The starting design was a 74-residue helical minibinder that lay with its second and third helices against a four-helix bundle protein from Flavobacteriales. All structures and binding outcomes described here came from a model, and none was measured.

Target sequence: MIISVKLAPETLFLVHKVLLDEIQTKPADTRAKKALKSILIELFNVFVKKCISYGNSPNGRSRTVNLKYYQADKLCDILCSLLQSASFGMNEYNKLDMLKNELHQKLL

Starting design: MYTYEELEKILEELEKNGDFSFEELRKLQDELQKAYIEEVEKESEEGISEEAKEFRDLLYTVLVKIMKLIQKFI

Computed backbone of the complex, before any changes:
């Protein structure tokens, strides 16, 4: 099951940064935690590829990101947690909140 | 906050020199990503000049380079 979202380039980079922060702050000292972190790294690399791909033809237009259901679910959980606790500027918050709401709707 | 010339110098340093620490790359990434979002918000409110497009695109180029360098630490 594939969840698709259409993201502007600034949102692609913002999500890339958020996922990188998550990778850096999550311990992976057990086999179980390493397995969970591998899913996070997989999700992060989807966004790395999209950011690089946009850079080949930077035209200001949104790009479709295709996520497996579990990847979209994980991203939604990360965004929910961060929007409650992290300090974002107004524009950053709005872009992440819009994405979180879209993912939540599509995961229903 | 950043000028076009400053961004060109940063890009040149990133390309020719592998001396940036992970912490330096993340700090620069954070600053430039905020600048990029601000440029995009101005453009949606005011329309876009060719100079503004060039500045935005340079910001994006530097951000992609930083991202590629950060990938080495992951």
């Amino acid at each position: 099951m594939i969840i698709s979202v259409k993201l502007a380039p600034e949102t692609l980079f913002l999500v890339h940064k958020v996922l990188l922060d998550e990778i850096q702050t999550k311990p992976a000292d057990t086999r179980a935690k390493k397995a969970l972190k591998s899913i996070l790294i997989e999700l992060f690399n989807v966004f790395v590829k999209k950011c690089i791909s946009y850079g080949n033809s930077p035209n200001g237009r949104s790009r479709t990101v295709n996520l497996k259901y579990y990847q979209a679910d994980k991203l939604c959980d990360i965004l929910c947690s961060l929007l409650q606790s992290a300090s974002f500027g107004m524009n950053e918050y709005n872009k992440l909140d819009m994405l979180k709401n879209e993912l939540h709707q599509k995961l229903l | 906050m950043y000028t076009y010339e400053e961004l060109e110098k940063i890009l040149e340093e990133l390309e020719k020199n592998g001396d940036f620490s992970f912490e330096e790359l993340r700090k620069l990434q954070d600053e430039l990503q905020k600048a990029y979002i601000e440029e995009v918000e101005k453009e949606s409110e005011e329309g876009i000049s060719e100079e503004a497009k060039e500045f935005r695109d340079l910001l994006y180029t530097v951000l992609v380079k930083i991202m590629k360098l950060i990938q080495k630490f992951i």

The binder's second helix supplied many of the polar contacts, including salt bridges from R26 and D30 to target D21 and K17. The third helix laid Y60, L63, V64 and M67 along a largely nonpolar stretch that included target F13, V48 and C51. Each trial changed the best design so far, initially this one, and was judged against it.

The first trial combined D30E with Q71L. D30 had paired with target K17, and Q71 had hydrogen-bonded to target N45. Computed binding fell sharply, and the model found no reliable pose. Leucine cannot make that hydrogen bond, and the longer glutamate may have fitted the salt bridge poorly.

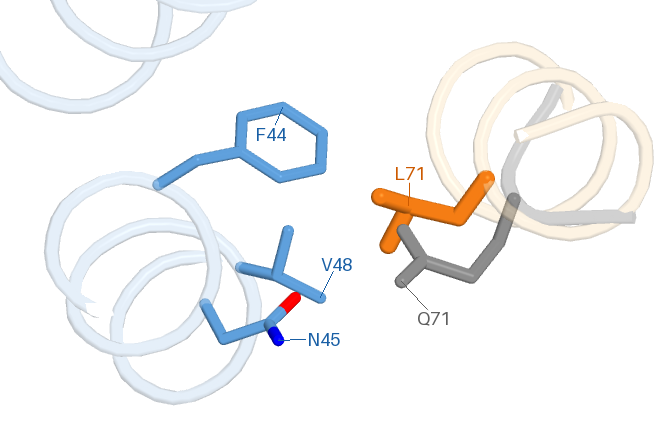
Q71L laid onto the earlier pose near target F44, N45 and V48, with the old side chain gray, the new one orange and target residues blue. The close-ups each come from a single predicted structure, whose polar contacts are dashed; only those that persist from model to model count as bonds in the text.

Trial 2 made F22L and K68Y, replacing residues that rested on target Q24 and I52, respectively. The variant was inferior by the score. Its placement was too uncertain for contacts to explain why.

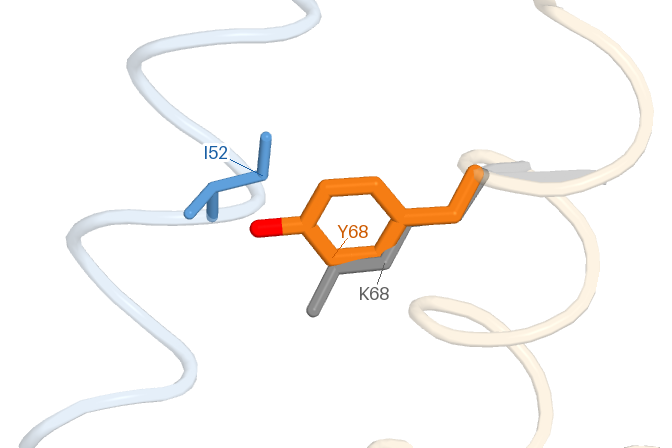
K68Y beside target I52.

In trial 3, L63E and V64L altered two residues that both touched target F13. Computed binding went down, again without a trustworthy pose. A charge against an aromatic ring, or added bulk at 64, could have been responsible.

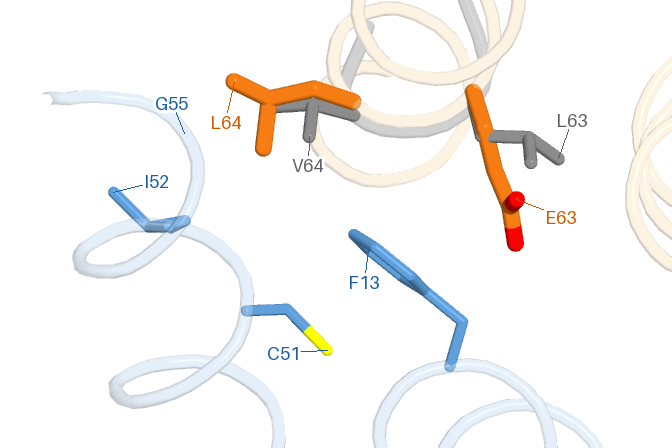
V64L and L63E with target F13, C51, I52 and G55.

Trial 4 introduced I37F, V40A and V64G, whose original residues touched target N91, E10 and F13, respectively. Computed binding went up, and this became the best design so far. F37 spread across target E10, N91 and E92, while A40 and G64 made little contact. Binder D57 now reached target P58, and Y60 and T61 hydrogen-bonded to the target backbone. The ring may have covered more surface while the smaller residues let the helices settle, though no single change could be credited.

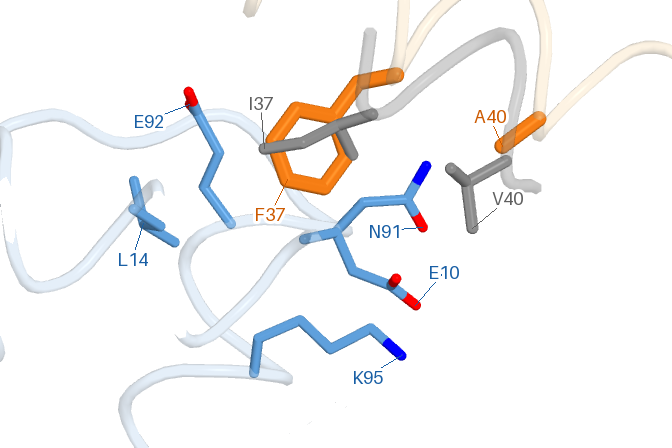
I37F and V40A with target E10, L14, N91, E92 and K95.

Y36Q and M67R followed in trial 5. Y36 had hydrogen-bonded to target E10, and M67 had lain against target F13, H16 and C51. The variant was far inferior by the score and could not be placed reliably. Putting a charged arginine into that mostly nonpolar patch was a likely cost.

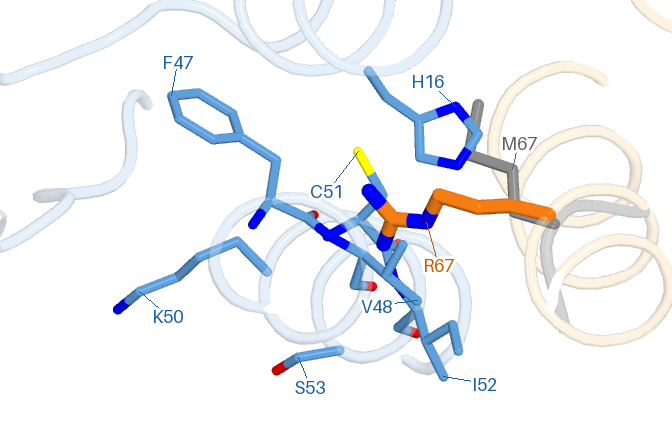
M67R laid onto the earlier pose near target H16, V48, C51 and I52.

Trial 6 paired D57P with I70W, at positions touching target P58 and L20. Computed binding dropped steeply. W70 reached target H16 as well as L20, but P57 made no lasting contact and binder I74 lost its hold on L20. Proline may have disturbed the helix, or tryptophan may have crowded its neighbors.

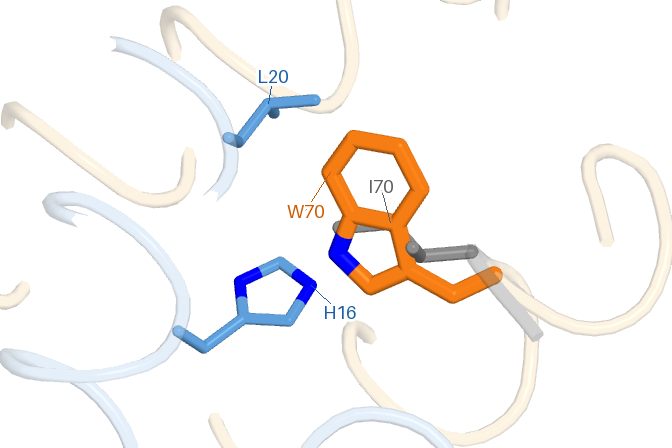
I70W beside target H16 and L20, with the old binder laid onto the new pose.

Trial 7 made F22W, Y60M and M67Q. F22 had touched target Q24, Y60 target P9, F13 and Y54, and M67 target F13, H16 and C51. The result was inferior by the score. W22 added a contact with target L20 and Q67 a hydrogen bond to H16, but M60 lacked the tyrosine's bond to the backbone of target E10. Losing the ring at 60 or making 67 polar may have outweighed the gains.

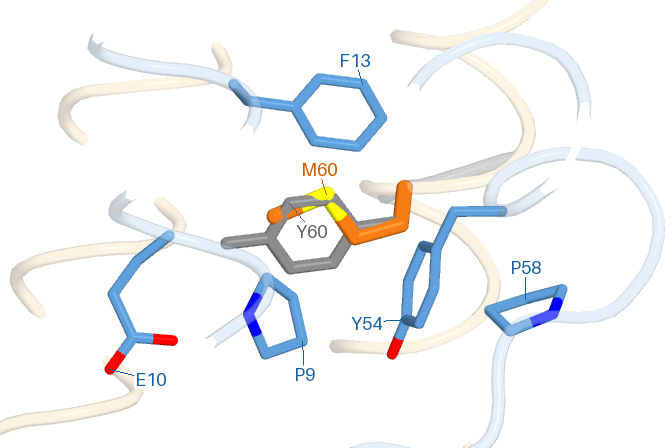
Y60M among target P9, E10, F13, Y54 and P58.

In trial 8, D57K changed the residue against target P58, and M67V the one against target F13, H16 and C51. Computed binding rose greatly, and both changes were carried forward. K57 stayed on P58, while V67 kept methionine's partners and added target V48 and I52. A compact, branched, nonpolar side chain probably fitted this patch well, although the charge reversal at 57 may also have contributed.

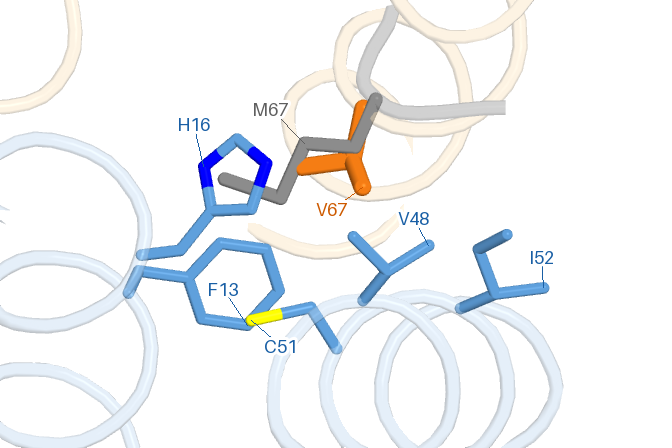
M67V among target F13, H16, V48, C51 and I52.

Trial 9 combined D30E, L63I and G64L. D30 had paired with target K17, L63 had touched target F13, and G64 had only grazed target F13, C51, I52 and G55. Computed binding went down heavily. I63 stayed on F13, but E30 lost the salt bridge, and L64 pressed on C51 and I52 while binder V67 lost V48. The leucine may have wedged the helices apart.

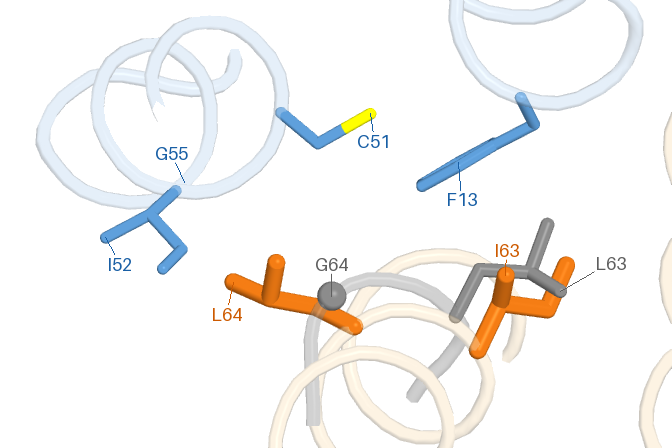
G64L and L63I with target F13, C51, I52 and G55.

Q29V, K57L and Q71F made up trial 10. Q29 had hydrogen-bonded to target H16 and touched K17, while K57 and Q71 had rested on target P58 and V48. This variant was inferior by the score. L57 and F71 added contacts with target N59 and N45, but V29 could not bond to H16 and hardly reached K17. The extra packing perhaps failed to repay that loss.

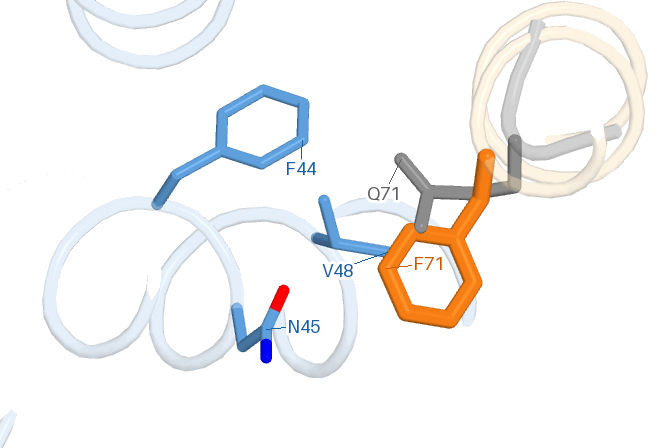
Q71F near target F44, N45 and V48.

Trial 11 tested K57T and L63I, at the contacts with target P58 and F13. Computed binding was essentially unchanged, and neither change was kept. Both contacts survived, and T57 added a hydrogen bond to the backbone of P58. Lysine thus seemed dispensable at 57, and L63I looked an unlikely cause of the drop in trial 9.

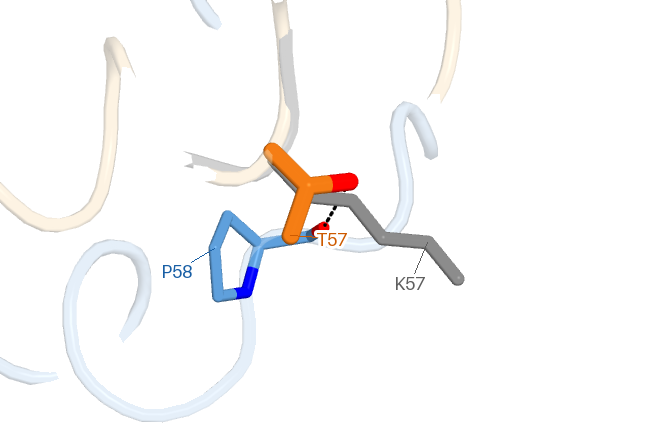
K57T beside target P58.

Trial 12 made F37N, Y60Q and Q71L. F37 had covered target E10, N91 and E92, Y60 had covered target P9, F13 and Y54, and Q71 had touched target V48. By the score, the variant was greatly inferior. L71 stayed on V48, but N37 lost E10 while gaining a hydrogen bond to E92, and Q60 lost P9 and F13. The smaller amides probably could not replace two broad aromatic faces.

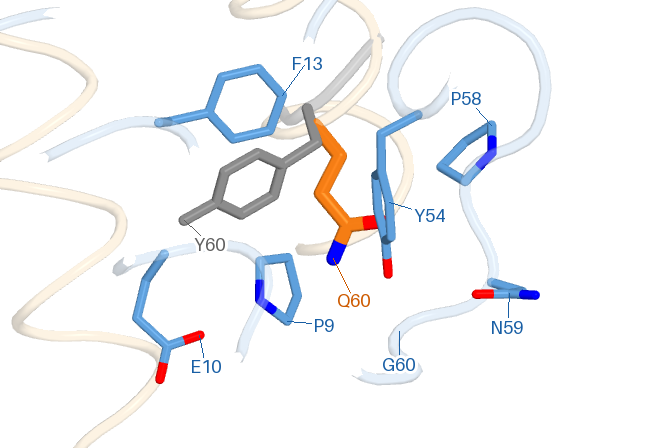
Y60Q with target P9, E10, F13, Y54 and P58.

In trial 13, F22L replaced the ring against target Q24, and G64H the glycine that skimmed target F13, C51, I52 and G55. Computed binding plunged, and no dependable pose emerged. Histidine, like leucine before it, may have been too large for position 64.

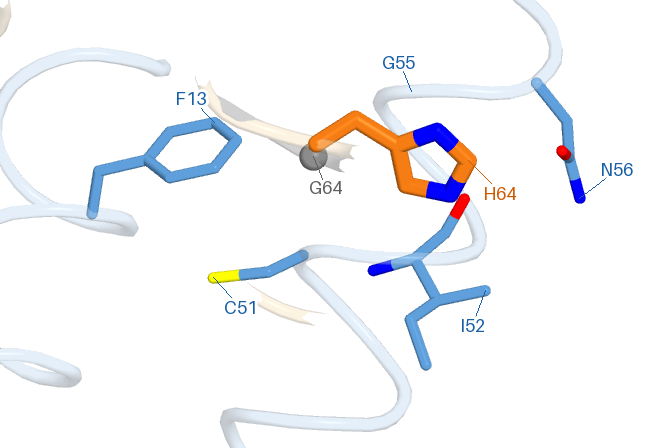
G64H near target F13, C51, I52, G55 and N56.

Trial 14 brought K34Y, K57E and V67K. K34 had just brushed target E92, K57 had touched target P58, and V67 had sat among target F13, H16, V48, C51 and I52. Computed binding went far down, leaving the pose uncertain. As with arginine, a charge at 67 was a plausible cause.

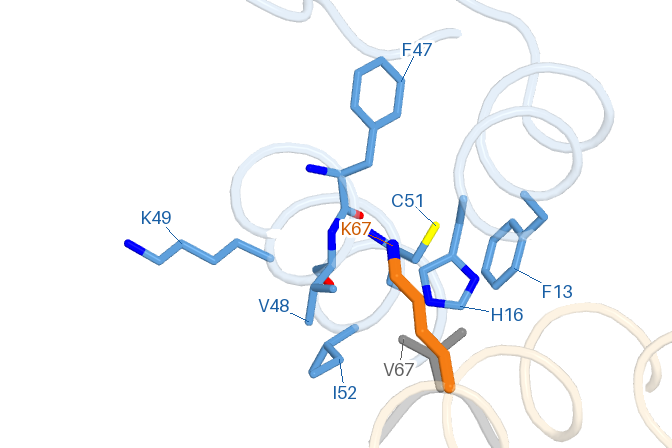
V67K laid onto the earlier pose near target F13, H16, V48, C51 and I52.

Trial 15 joined Y36A with L63M. Y36 had packed against and hydrogen-bonded to target E10, and L63 had touched target F13. The variant was superior by the score and became the best design so far. A36 scarcely met E10, and M63 stayed on F13. Binder Q33 traded its bond to the backbone of target F13 for bonds to the backbone of E10 and L14. Removing the tyrosine may have allowed this shift, or flexible methionine may have suited F13 better.

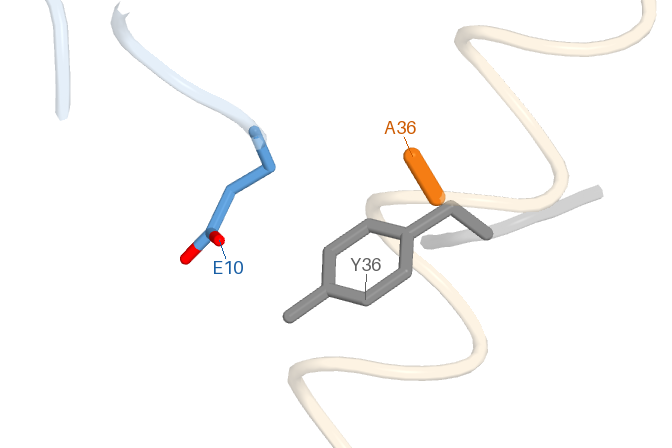
Y36A beside target E10.

Trial 16 made Q33V and K34A. Q33 had those backbone bonds and touched target F13, L14 and K17, whereas K34 had no lasting partner. Computed binding held about level, and the changes were not kept. V33 still met L14 and K17, and A34 grazed target E92. Packing at 33 apparently sufficed, which weakened the case that Q33's new bonds explained the previous gain.

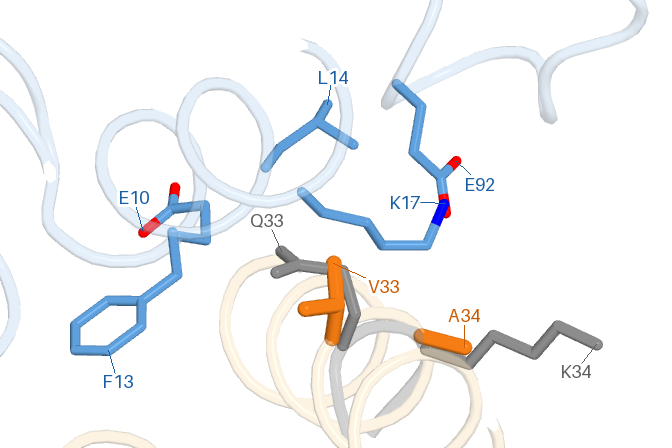
Q33V and K34A with target E10, F13, L14, K17 and E92.

E6D, K53R and K65L, in trial 17, changed binder residues with no persistent target contact. Computed binding hardly moved, and none was retained. The replacements also stayed clear of the target, which probably explained the result.

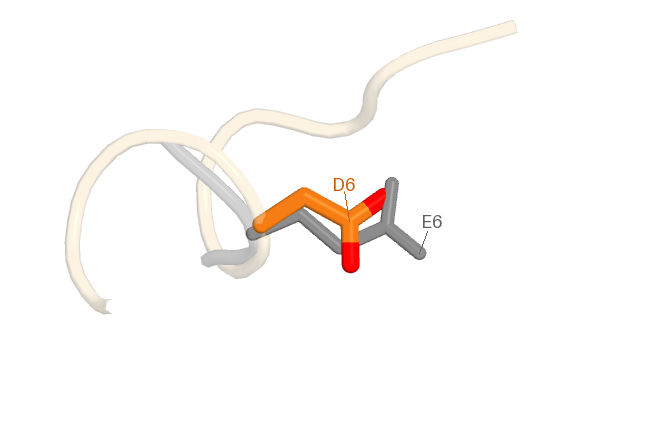
E6D, with no target residue close enough to be drawn.

The best design overall came from trial 15 and carried Y36A, I37F, V40A, D57K, L63M, V64G and M67V. Its modelled interface was confident, and its computed binding was far above that of the starting design.

Final design: MYTYEELEKILEELEKNGDFSFEELRKLQDELQKAAFEEAEKESEEGISEEAKEFRKLLYTVMGKIVKLIQKFI

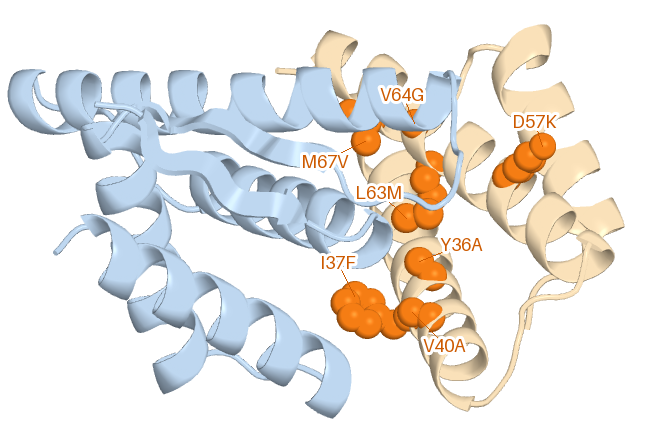
The final complex, with the target pale blue, the binder pale orange and side chains that differ from the start as orange spheres.

Because changes always came in groups, the preferences at single positions remain inferences. Against this target, the predictions favored a nonpolar core around target F13, with tyrosine at binder position 60, a flexible hydrophobic residue such as methionine at 63, glycine at 64, and a compact valine at 67 reaching target V48, C51 and I52. On the second helix they favored phenylalanine at 37, over target E10, N91 and E92, with small residues nearby at 36 and 40. Around this core, the best design kept Q29 bonded to target H16, R26 and D30 paired with target D21 and K17, and F22, I70 and Q71 against target Q24, L20 and V48. Position 33 tolerated valine, and 57 tolerated threonine in place of lysine. The predictions argued against charged or polar residues at 67, bulk at 64 and loss of the rings at 37 and 60, and less clearly against glutamate at 30, proline at 57 and tryptophan at 70.